# Editing a minibinder against a Spirochaetota anti-sigma factor antagonist

The covered surface of the target, an anti-sigma factor antagonist from Spirochaetota, comprised an exposed strand edge, a neighbouring helix and the hydrophobic patch between them. An 87-residue minibinder paired its first strand with that edge and laid its helix alongside. All structures and binding outcomes here came from computation, not experiment.

Target sequence: MNYQIELIRTGGVISKDAPYQPFVYKLLLGGNFVMEISEDFTHLLTTFIKGGVRKLILDLAELKYIDSTGIGILINLTKLMRAQGGDMVMYNVTPKITEVFSLVKLHDFIQIFKSEKQAFEYLSTLTK

Starting binder: MSNSERIKKVLKNIVKEIVDLLKKAHEEGVDLDGFSFRFKYDFEYVEDDDSIEIDFDIKVEIEDGHVILDVEEKNSGEKFTLEYDLN

This is the structural model for those sequences.
């Protein structure tokens, strides 16, 4: 199953005398997020975080299913992101997925926003 | 330097950043074939007294370490196709 990753850097001014600085990245997570595929996802994101990705929005509109292993991985990646001074947040959580997240009170740990704009505004307030 | 030449100069730096991220993941053993990537960059680029508005939409396809980047610069309508090997 292929995942589409959309990485967005928006706003600001870049010059030849100033380095490029990634801002906020968005990832569309779709399909079934279960043990086998979640390991590849974890490896990819861990590598990206080591490479400088600090602010991530998960778009869950296409997510069909997630199990306890997948939830644990989202928690662990969020911890790793925060250890680097950033954060990982979510939006577009469907009613079915909201019910799963509510059983484990995931919203107490990972912030879920009503819109991409709200998620972006939150992440834009974080210092590097 | 023309705006087209400036767009290409900025694109080269951005593509290097993208390829470096993908290469690091490839070297760590990540199976990139299971993913597709899209990079969007919307910003103002300033060099000397000139400035341009840049809006890149970059679609990345990867198969067996072969990377194809399809780039559109939305403000000028210019399009580029770039290829790299991560191996």
């Amino acid at each position: 199953m292929n995942y589409q990753i959309e990485l967005i850097r928006t706003g600001g001014v870049i010059s030849k005398d100033a380095p490029y600085q990634p801002f906020v990245y968005k990832l569309l997570l779709g399909g079934n997020f279960v043990m086998e595929i979640s390991e590849d996802f974890t490896h990819l994101l861990t590598t990206f975080i080591k490479g400088g990705v600090r602010k991530l929005i998960l778009d869950l509109a296409e997510l069909k299913y997630i199990d306890s292993t997948g939830i644990g991985i989202l928690i662990n990646l969020t911890k790793l992101m925060r250890a680097q001074g950033g954060d990982m947040v979510m939006y577009n959580v469907t009613p079915k997925i909201t019910e799963v997240f509510s059983l484990v009170k995931l919203h107490d740990f990972i912030q879920i926003f009503k819109s991409e704009k709200q998620a972006f505004e939150y992440l834009s307030t974080l210092t590097k | 330097m023309s705006n087209s030449e400036r767009i290409k100069k900025v694109l080269k730096n951005i593509v290097k950043e993208i390829v470096d991220l993908l290469k690091k993941a490839h070297e760590e053993g990540v199976d990139l074939d299971g993913f597709s990537f899209r990079f969007k960059y919307d910003f103002e680029y300033v060099e000397d007294d000139d400035s341009i508005e840049i809006d890149f939409d970059i679609k990345v396809e990867i198969e067996d370490g072969h990377v194809i980047l399809d780039v559109e610069e939305k403000n000028s309508g210019e399009k580029f196709t770039l290829e790299y090997d991560l191996n």

Residues belong to the binder unless marked as the target's. Each round began from the current lead, initially the starting binder, and was judged against it. Edits carried forward only when a variant took the lead.

## Round 1: Leu21Gln, Val30Thr, Leu32Ala, Phe35Asn

With glutamine in place of Leu21, threonine of Val30, alanine of Leu32 and asparagine of Phe35, computed binding went down sharply. No reliable complex emerged. Leu21 had covered target Phe48, and Val30 and Phe35 target Leu44, so the edits probably removed too much hydrophobic surface.

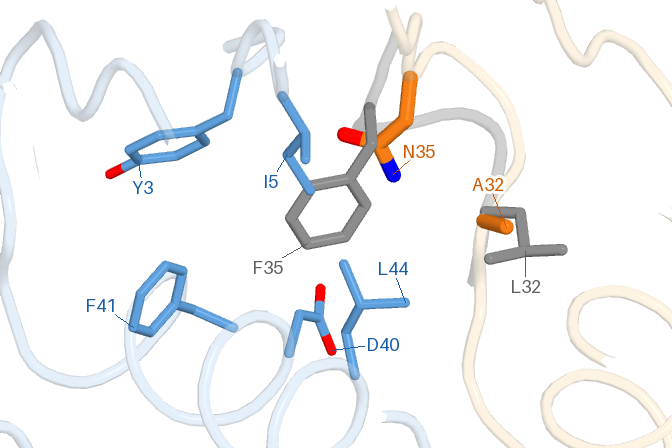
Phe35Asn and Leu32Ala overlaid on the earlier pose (old side chains gray, new orange), with target Tyr3, Phe41 and Leu44 in blue. The close-ups each come from a single predicted structure, whose polar contacts are dashed; a bond that most other predictions lack is treated as absent in the text.

## Round 2: Asn13Glu, Ile14Tyr, Phe35Leu, Phe39Ile

Glutamate in place of Asn13, tyrosine of Ile14, leucine of Phe35 and isoleucine of Phe39 were favored by the calculation, giving a new lead. Tyr14 reached target Arg9 and Phe23, where isoleucine had made no lasting contact, and Ile39 also met that ring. This packing may have outweighed Leu35's smaller footprint and the loss of Ser36's backbone hydrogen bonds.

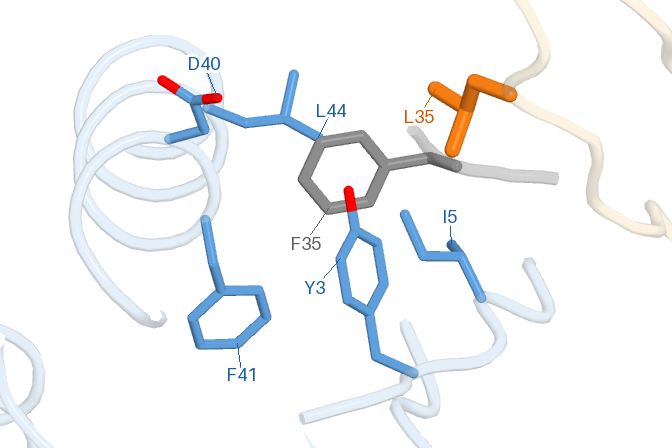
Phe35Leu beside target Tyr3, Ile5 and Leu44.

## Round 3: Leu22Phe, Glu28Met, Phe43Leu, Glu47Ile

Phenylalanine in place of Leu22, methionine of Glu28, leucine of Phe43 and isoleucine of Glu47 lowered computed binding. Position 22 left target Phe48, and methionine lacked Glu28's hydrogen bonds to target His43 and Thr47. Broader contact from Leu43 apparently did not compensate.

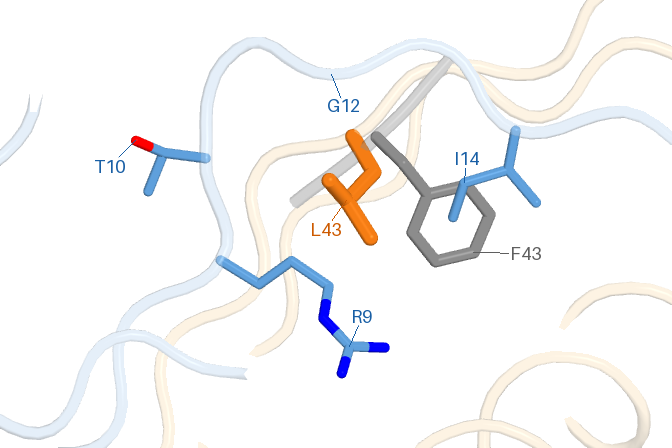
Phe43Leu near target Arg9, Gly12 and Ile14.

## Round 4: Ala25Asn, Glu44Met

Asparagine in place of Ala25 and methionine in place of Glu44 were disfavored. The contacts do not explain this: Asn25 added a hydrogen bond to target Thr47, while Met44 kept the strand pairing and touched target Val13.

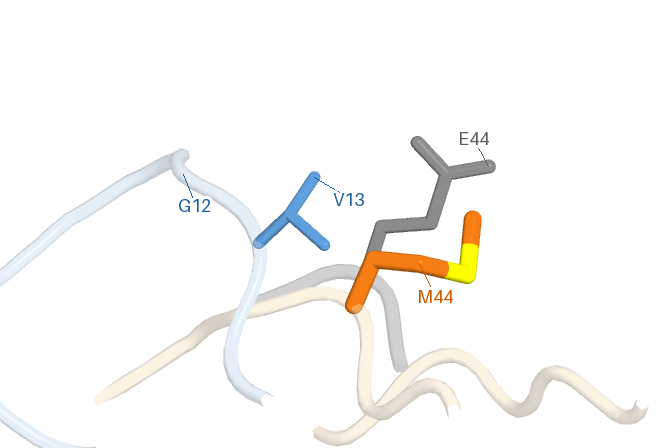
Glu44Met with target Gly12 and Val13.

## Round 5: Tyr14Ile, Ala25Leu, Tyr41Phe, Asp48Ser

Isoleucine in place of Tyr14, leucine of Ala25, phenylalanine of Tyr41 and serine of Asp48 sent computed binding far down. The binder could not be placed with confidence. Both tyrosines had rested against target Arg9 and Phe23, and Ala25 against target Thr47, where leucine may have been too bulky.

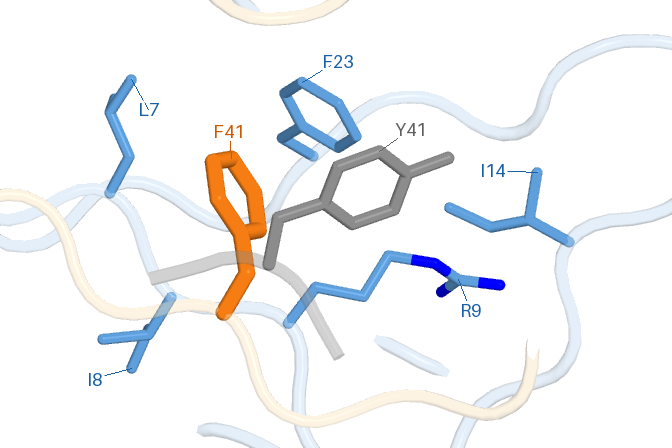
Tyr41Phe near target Arg9, Ile14 and Phe23.

## Round 6: Leu21Ile, Leu35Met, Ile39Pro, Phe43Gln

Isoleucine in place of Leu21, methionine of Leu35, proline of Ile39 and glutamine of Phe43 were strongly disfavored, leaving no trustworthy pose. Ile39 had contacted target Leu7 and Phe23 from the middle of the pairing strand. Proline, with its constrained backbone and missing amide hydrogen, was a likely culprit, though it was not tested alone.

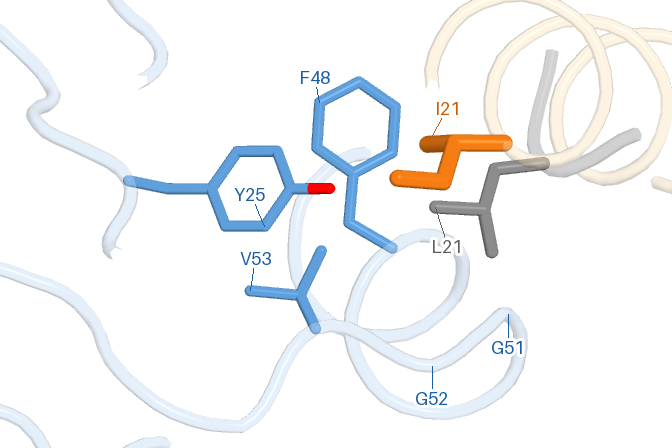
Leu21Ile near target Tyr25, Phe48 and Gly51.

## Round 7: Leu22Glu, Leu32Met, Lys40Asn, Phe43Ile

With glutamate in place of Leu22, methionine of Leu32, asparagine of Lys40 and isoleucine of Phe43, computed binding went down. Met32 replaced Leu22 against target Phe48, but position 40 lost its backbone bonds to target Leu7 and Arg9, and Ile43 only grazed target Ile14. The strand pairing seemed to have loosened.

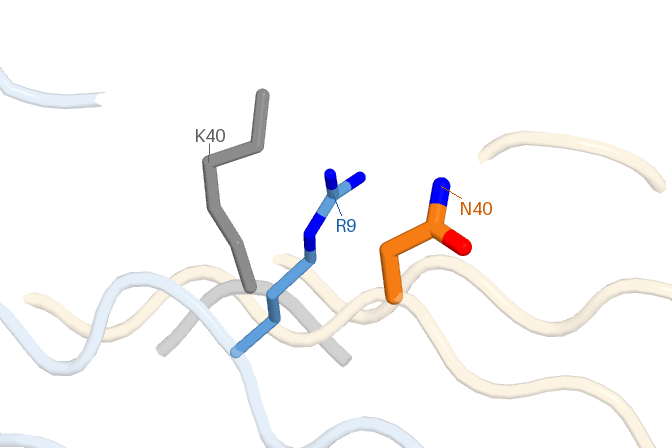
Lys40Asn beside target Arg9, with the old binder overlaid on the new pose.

## Round 8: Lys24Thr, Val30Tyr

Threonine in place of Lys24 and tyrosine in place of Val30 were disfavored by the calculation. Thr24 still touched target Thr47, but in the loop Tyr30 traded target Leu44 for target Asp40, perhaps because the ring could not sit where valine had. Farther away, Asp42 lost hydrogen bonds to target Thr10 and Gly11.

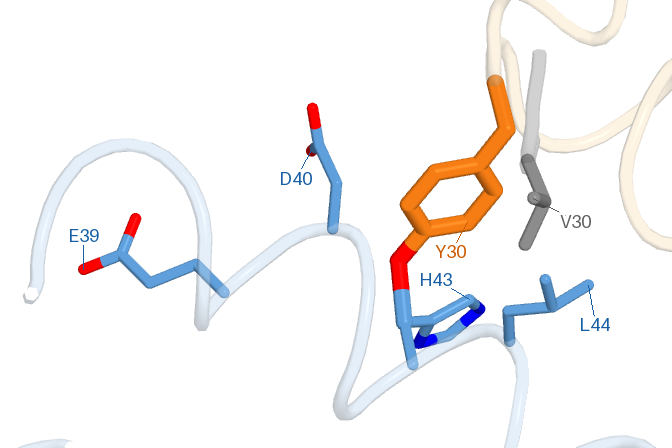
Val30Tyr with target Asp40, His43 and Leu44.

## Round 9: Arg6Leu, Tyr41Asp

With leucine in place of Arg6 and aspartate in place of Tyr41, computed binding went up, and the variant became the current lead. Tyr41 had lain against target Arg9 and Phe23; aspartate gave up the ring contact but formed a salt bridge with the arginine. Leu6 made no persistent contact, so charge pairing was the likelier explanation.

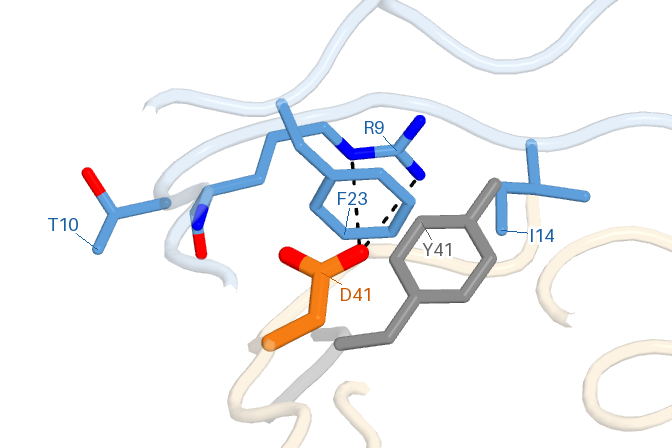
Tyr41Asp near target Arg9 and Phe23.

## Round 10: Glu13Phe, Val30Asn, Ser36Phe, Tyr45Trp

Phenylalanine in place of both Glu13 and Ser36, asparagine of Val30 and tryptophan of Tyr45 reduced computed binding. Asn30 gained hydrogen bonds to target Leu44 and Thr47, and Phe36 a backbone bond to target Ile5. These may not have repaid the cost of burying an amide, or Ile39's departure from target Phe23.

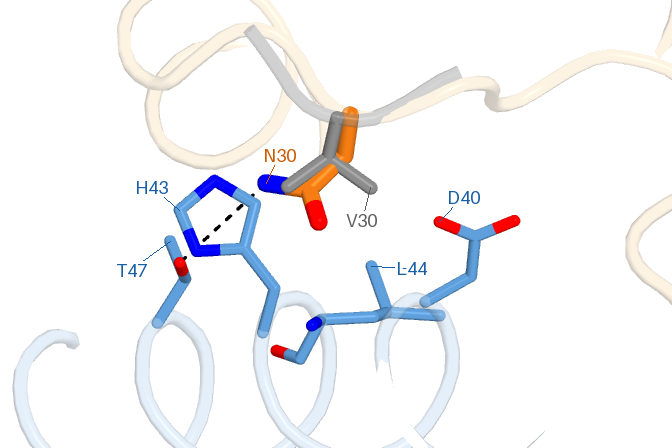
Val30Asn beside target His43, Leu44 and Thr47.

## Round 11: Leu21Phe, Val30Ile, Phe37Gln, Glu44Asp

Phenylalanine in place of Leu21, isoleucine of Val30, glutamine of Phe37 and aspartate of Glu44 were heavily disfavored. Phe37 had bridged target Ile5 and Phe48, whereas glutamine lay against target Glu6, probably leaving the hydrophobic patch underfilled. Position 21 also lost target Gly51, and position 44 its backbone bond to target Gly12.

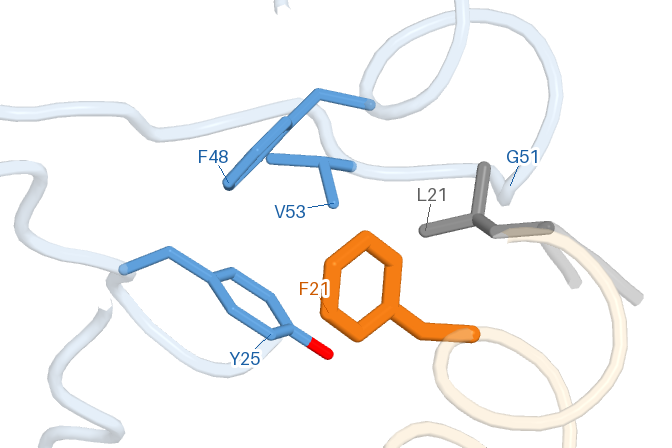
Leu21Phe among target Tyr25, Phe48, Gly51 and Val53.

## Round 12: Leu21Ile, Glu28Asn, Val30His, Tyr45Leu

Isoleucine in place of Leu21, asparagine of Glu28, histidine of Val30 and leucine of Tyr45 brought a large drop in computed binding. The binder shifted, with Ile21 missing target Gly51 and Val53, His30 missing target Leu44, and Leu45 missing target Ile14. Weaker packing at both ends plausibly let it slide.

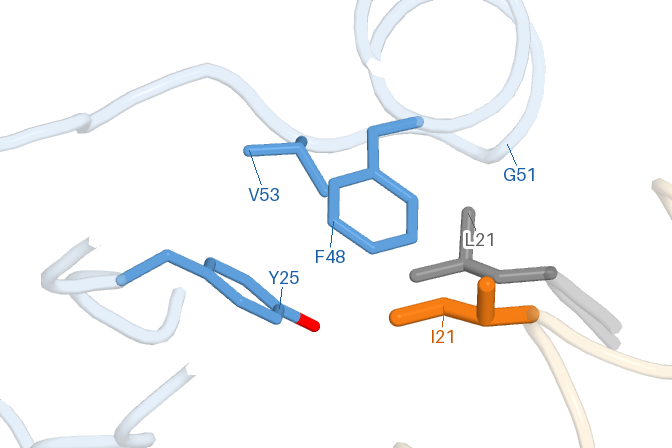
Leu21Ile among target Tyr25, Phe48, Gly51 and Val53.

## Round 13: Glu17Thr, Glu28Leu, Arg38Lys, Tyr45Asp

Threonine in place of Glu17, leucine of Glu28, lysine of Arg38 and aspartate of Tyr45 were disfavored. Lys38 preserved the backbone pairing. The cost more likely lay in the glutamates' lost hydrogen bonds to target Tyr25 and His43, or in lost packing, including that of position 45 against target Ile14.

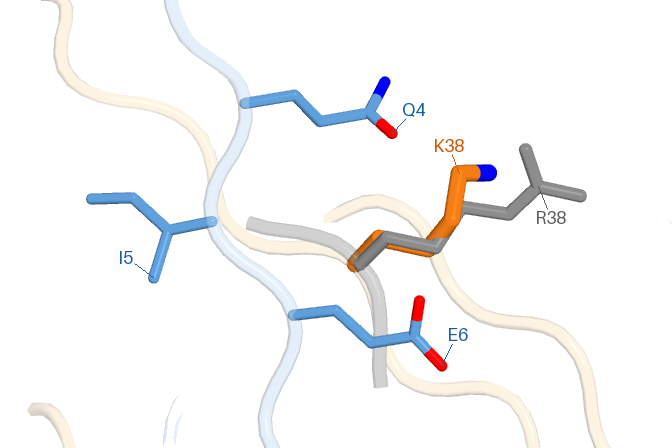
Arg38Lys alongside target Gln4, Ile5 and Glu6.

## Round 14: Lys9Phe, Glu17Asp, Phe37Ala, Asp41Phe

With phenylalanine in place of both Lys9 and Asp41, aspartate of Glu17 and alanine of Phe37, computed binding fell. Phe41 spread over target Arg9, Ile14 and Phe23 but could not form the salt bridge, and Ala37 was too short to reach target Phe48. Either loss could have mattered.

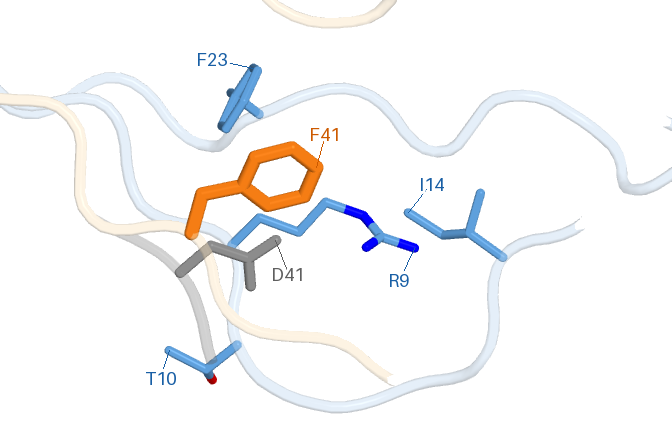
Asp41Phe with target Arg9, Ile14 and Phe23.

## Round 15: Ala25Leu, Tyr45Leu

Leucine in place of both Ala25 and Tyr45 was strongly disfavored, and the model settled on no dependable complex. Ala25 had faced target Leu44, Thr47 and Phe48, and Tyr45 had covered target Ile14. Together with rounds 4 and 5, this suggested little room between the helices, although removing the tyrosine may have contributed.

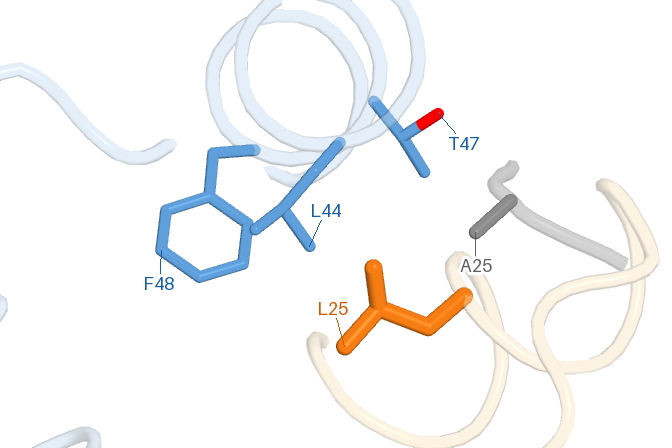
Ala25Leu facing target Leu44, Thr47 and Phe48.

## Round 16: Glu28Phe, Phe37Tyr, Tyr45Gln, Glu47Trp

Phenylalanine in place of Glu28, tyrosine of Phe37, glutamine of Tyr45 and tryptophan of Glu47 drove computed binding steeply down. The pose was too uncertain to read. One possibility was that Tyr37 brought an unsatisfied hydroxyl into the nonpolar site beside target Ile5 and Phe48.

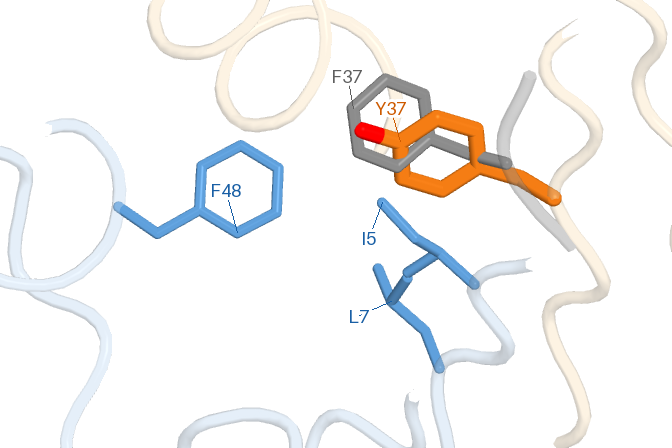
Phe37Tyr near target Ile5, Leu7 and Phe48.

## Round 17: Val30Tyr, Lys40Thr

Tyrosine in place of Val30 and threonine in place of Lys40 lowered computed binding. This time Tyr30 retained target His43 and Leu44. Suspicion therefore fell more on Thr40, which lacked lysine's salt bridge to target Glu6 and its backbone bonds to target Leu7 and Arg9.

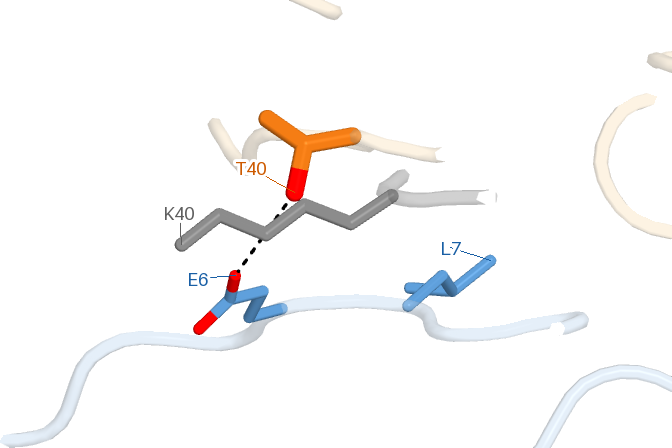
Lys40Thr beside target Glu6 and Leu7.

## Round 18: Lys8Glu, Ile52Leu, Phe56Leu, Val67Ala

Glutamate in place of Lys8, leucine of both Ile52 and Phe56, and alanine of Val67 raised computed binding and were kept. None of these positions, in the helix and the second and third strands, held a target contact before or after. The effect was presumably indirect: Glu13 gained a salt bridge to target Arg9, while Met1 and Leu6 reached target Lys16 and Ser15, respectively.

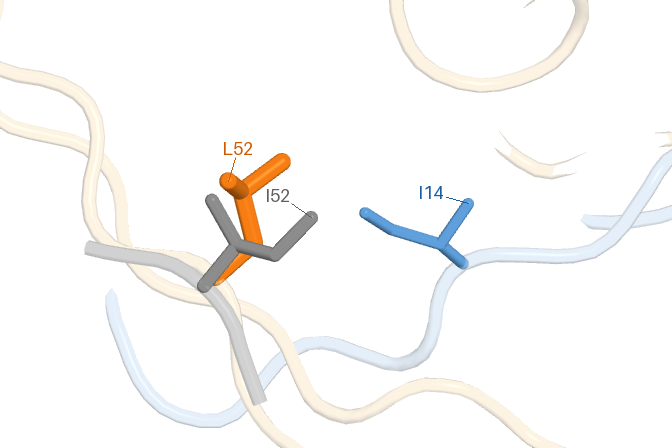
Ile52Leu shown with target Ile14.

## Round 19: Glu17Gly, Ser36Asn, Phe37Leu, Glu44Met

Glycine in place of Glu17, asparagine of Ser36, leucine of Phe37 and methionine of Glu44 were disfavored by a wide margin. Glycine forfeited hydrogen bonds to target Tyr20 and Tyr25 and may have destabilized the binder's helix. Leu37 still touched target Ile5 but fell short of target Leu7 and Phe48.

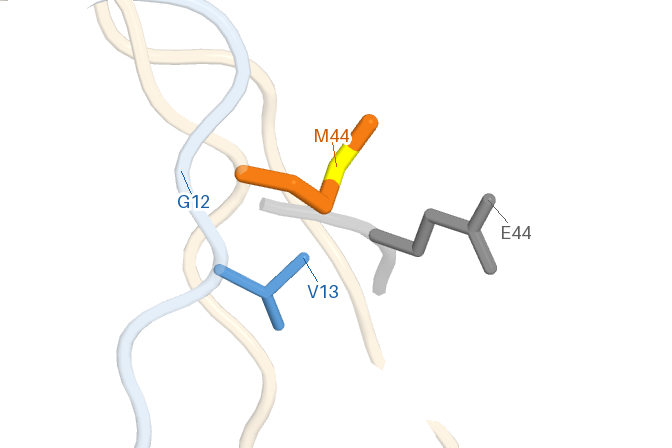
Glu44Met beside target Gly12 and Val13, with the old binder overlaid on the new pose.

## The final design and what the target wants

The best design came from round 18 and also carried the edits of rounds 2 and 9. Its computed binding was far above the start's, and its interface was confidently predicted.

Final binder: MSNSELIEKVLKEYVKEIVDLLKKAHEEGVDLDGLSFRIKDDFEYVEDDDSLEIDLDIKVEIEDGHAILDVEEKNSGEKFTLEYDLN

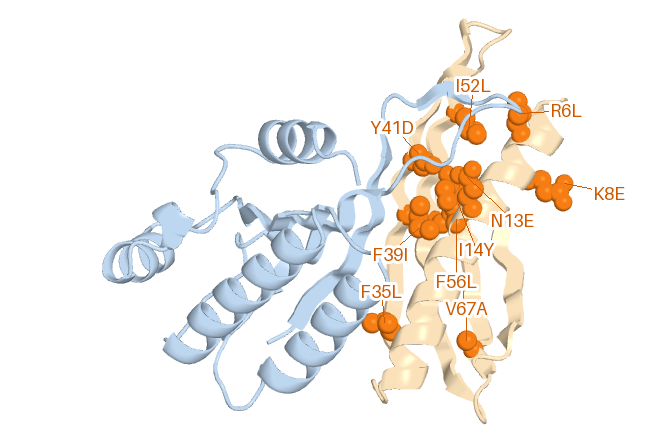
The final complex, with the target pale blue, the binder pale orange and side chains changed from the start as orange spheres.

The predictions favored an unbroken strand, paired with the target's edge through the backbones of positions 38, 40, 42 and 44. Around it they favored hydrophobic side chains: Phe37 against target Ile5, Leu7 and Phe48; Leu21 against target Tyr25, Phe48 and Val53; and compact Val30 against target Leu44. Tyr14 and Ile39 covered target Phe23, and the rings of Phe43 and Tyr45 covered target Ile14.

The preferred polar partners were acids at 13 and 41 for target Arg9, lysine at 40 for target Glu6, and glutamate at 17 for target Tyr20 and Tyr25.

Variants were disfavored when they enlarged Ala25, replaced Leu21, Val30, Phe37, Lys40 or Tyr45, or put proline in the pairing strand or glycine in the helix. Because edits always came in groups, each of these single-position preferences remains an inference.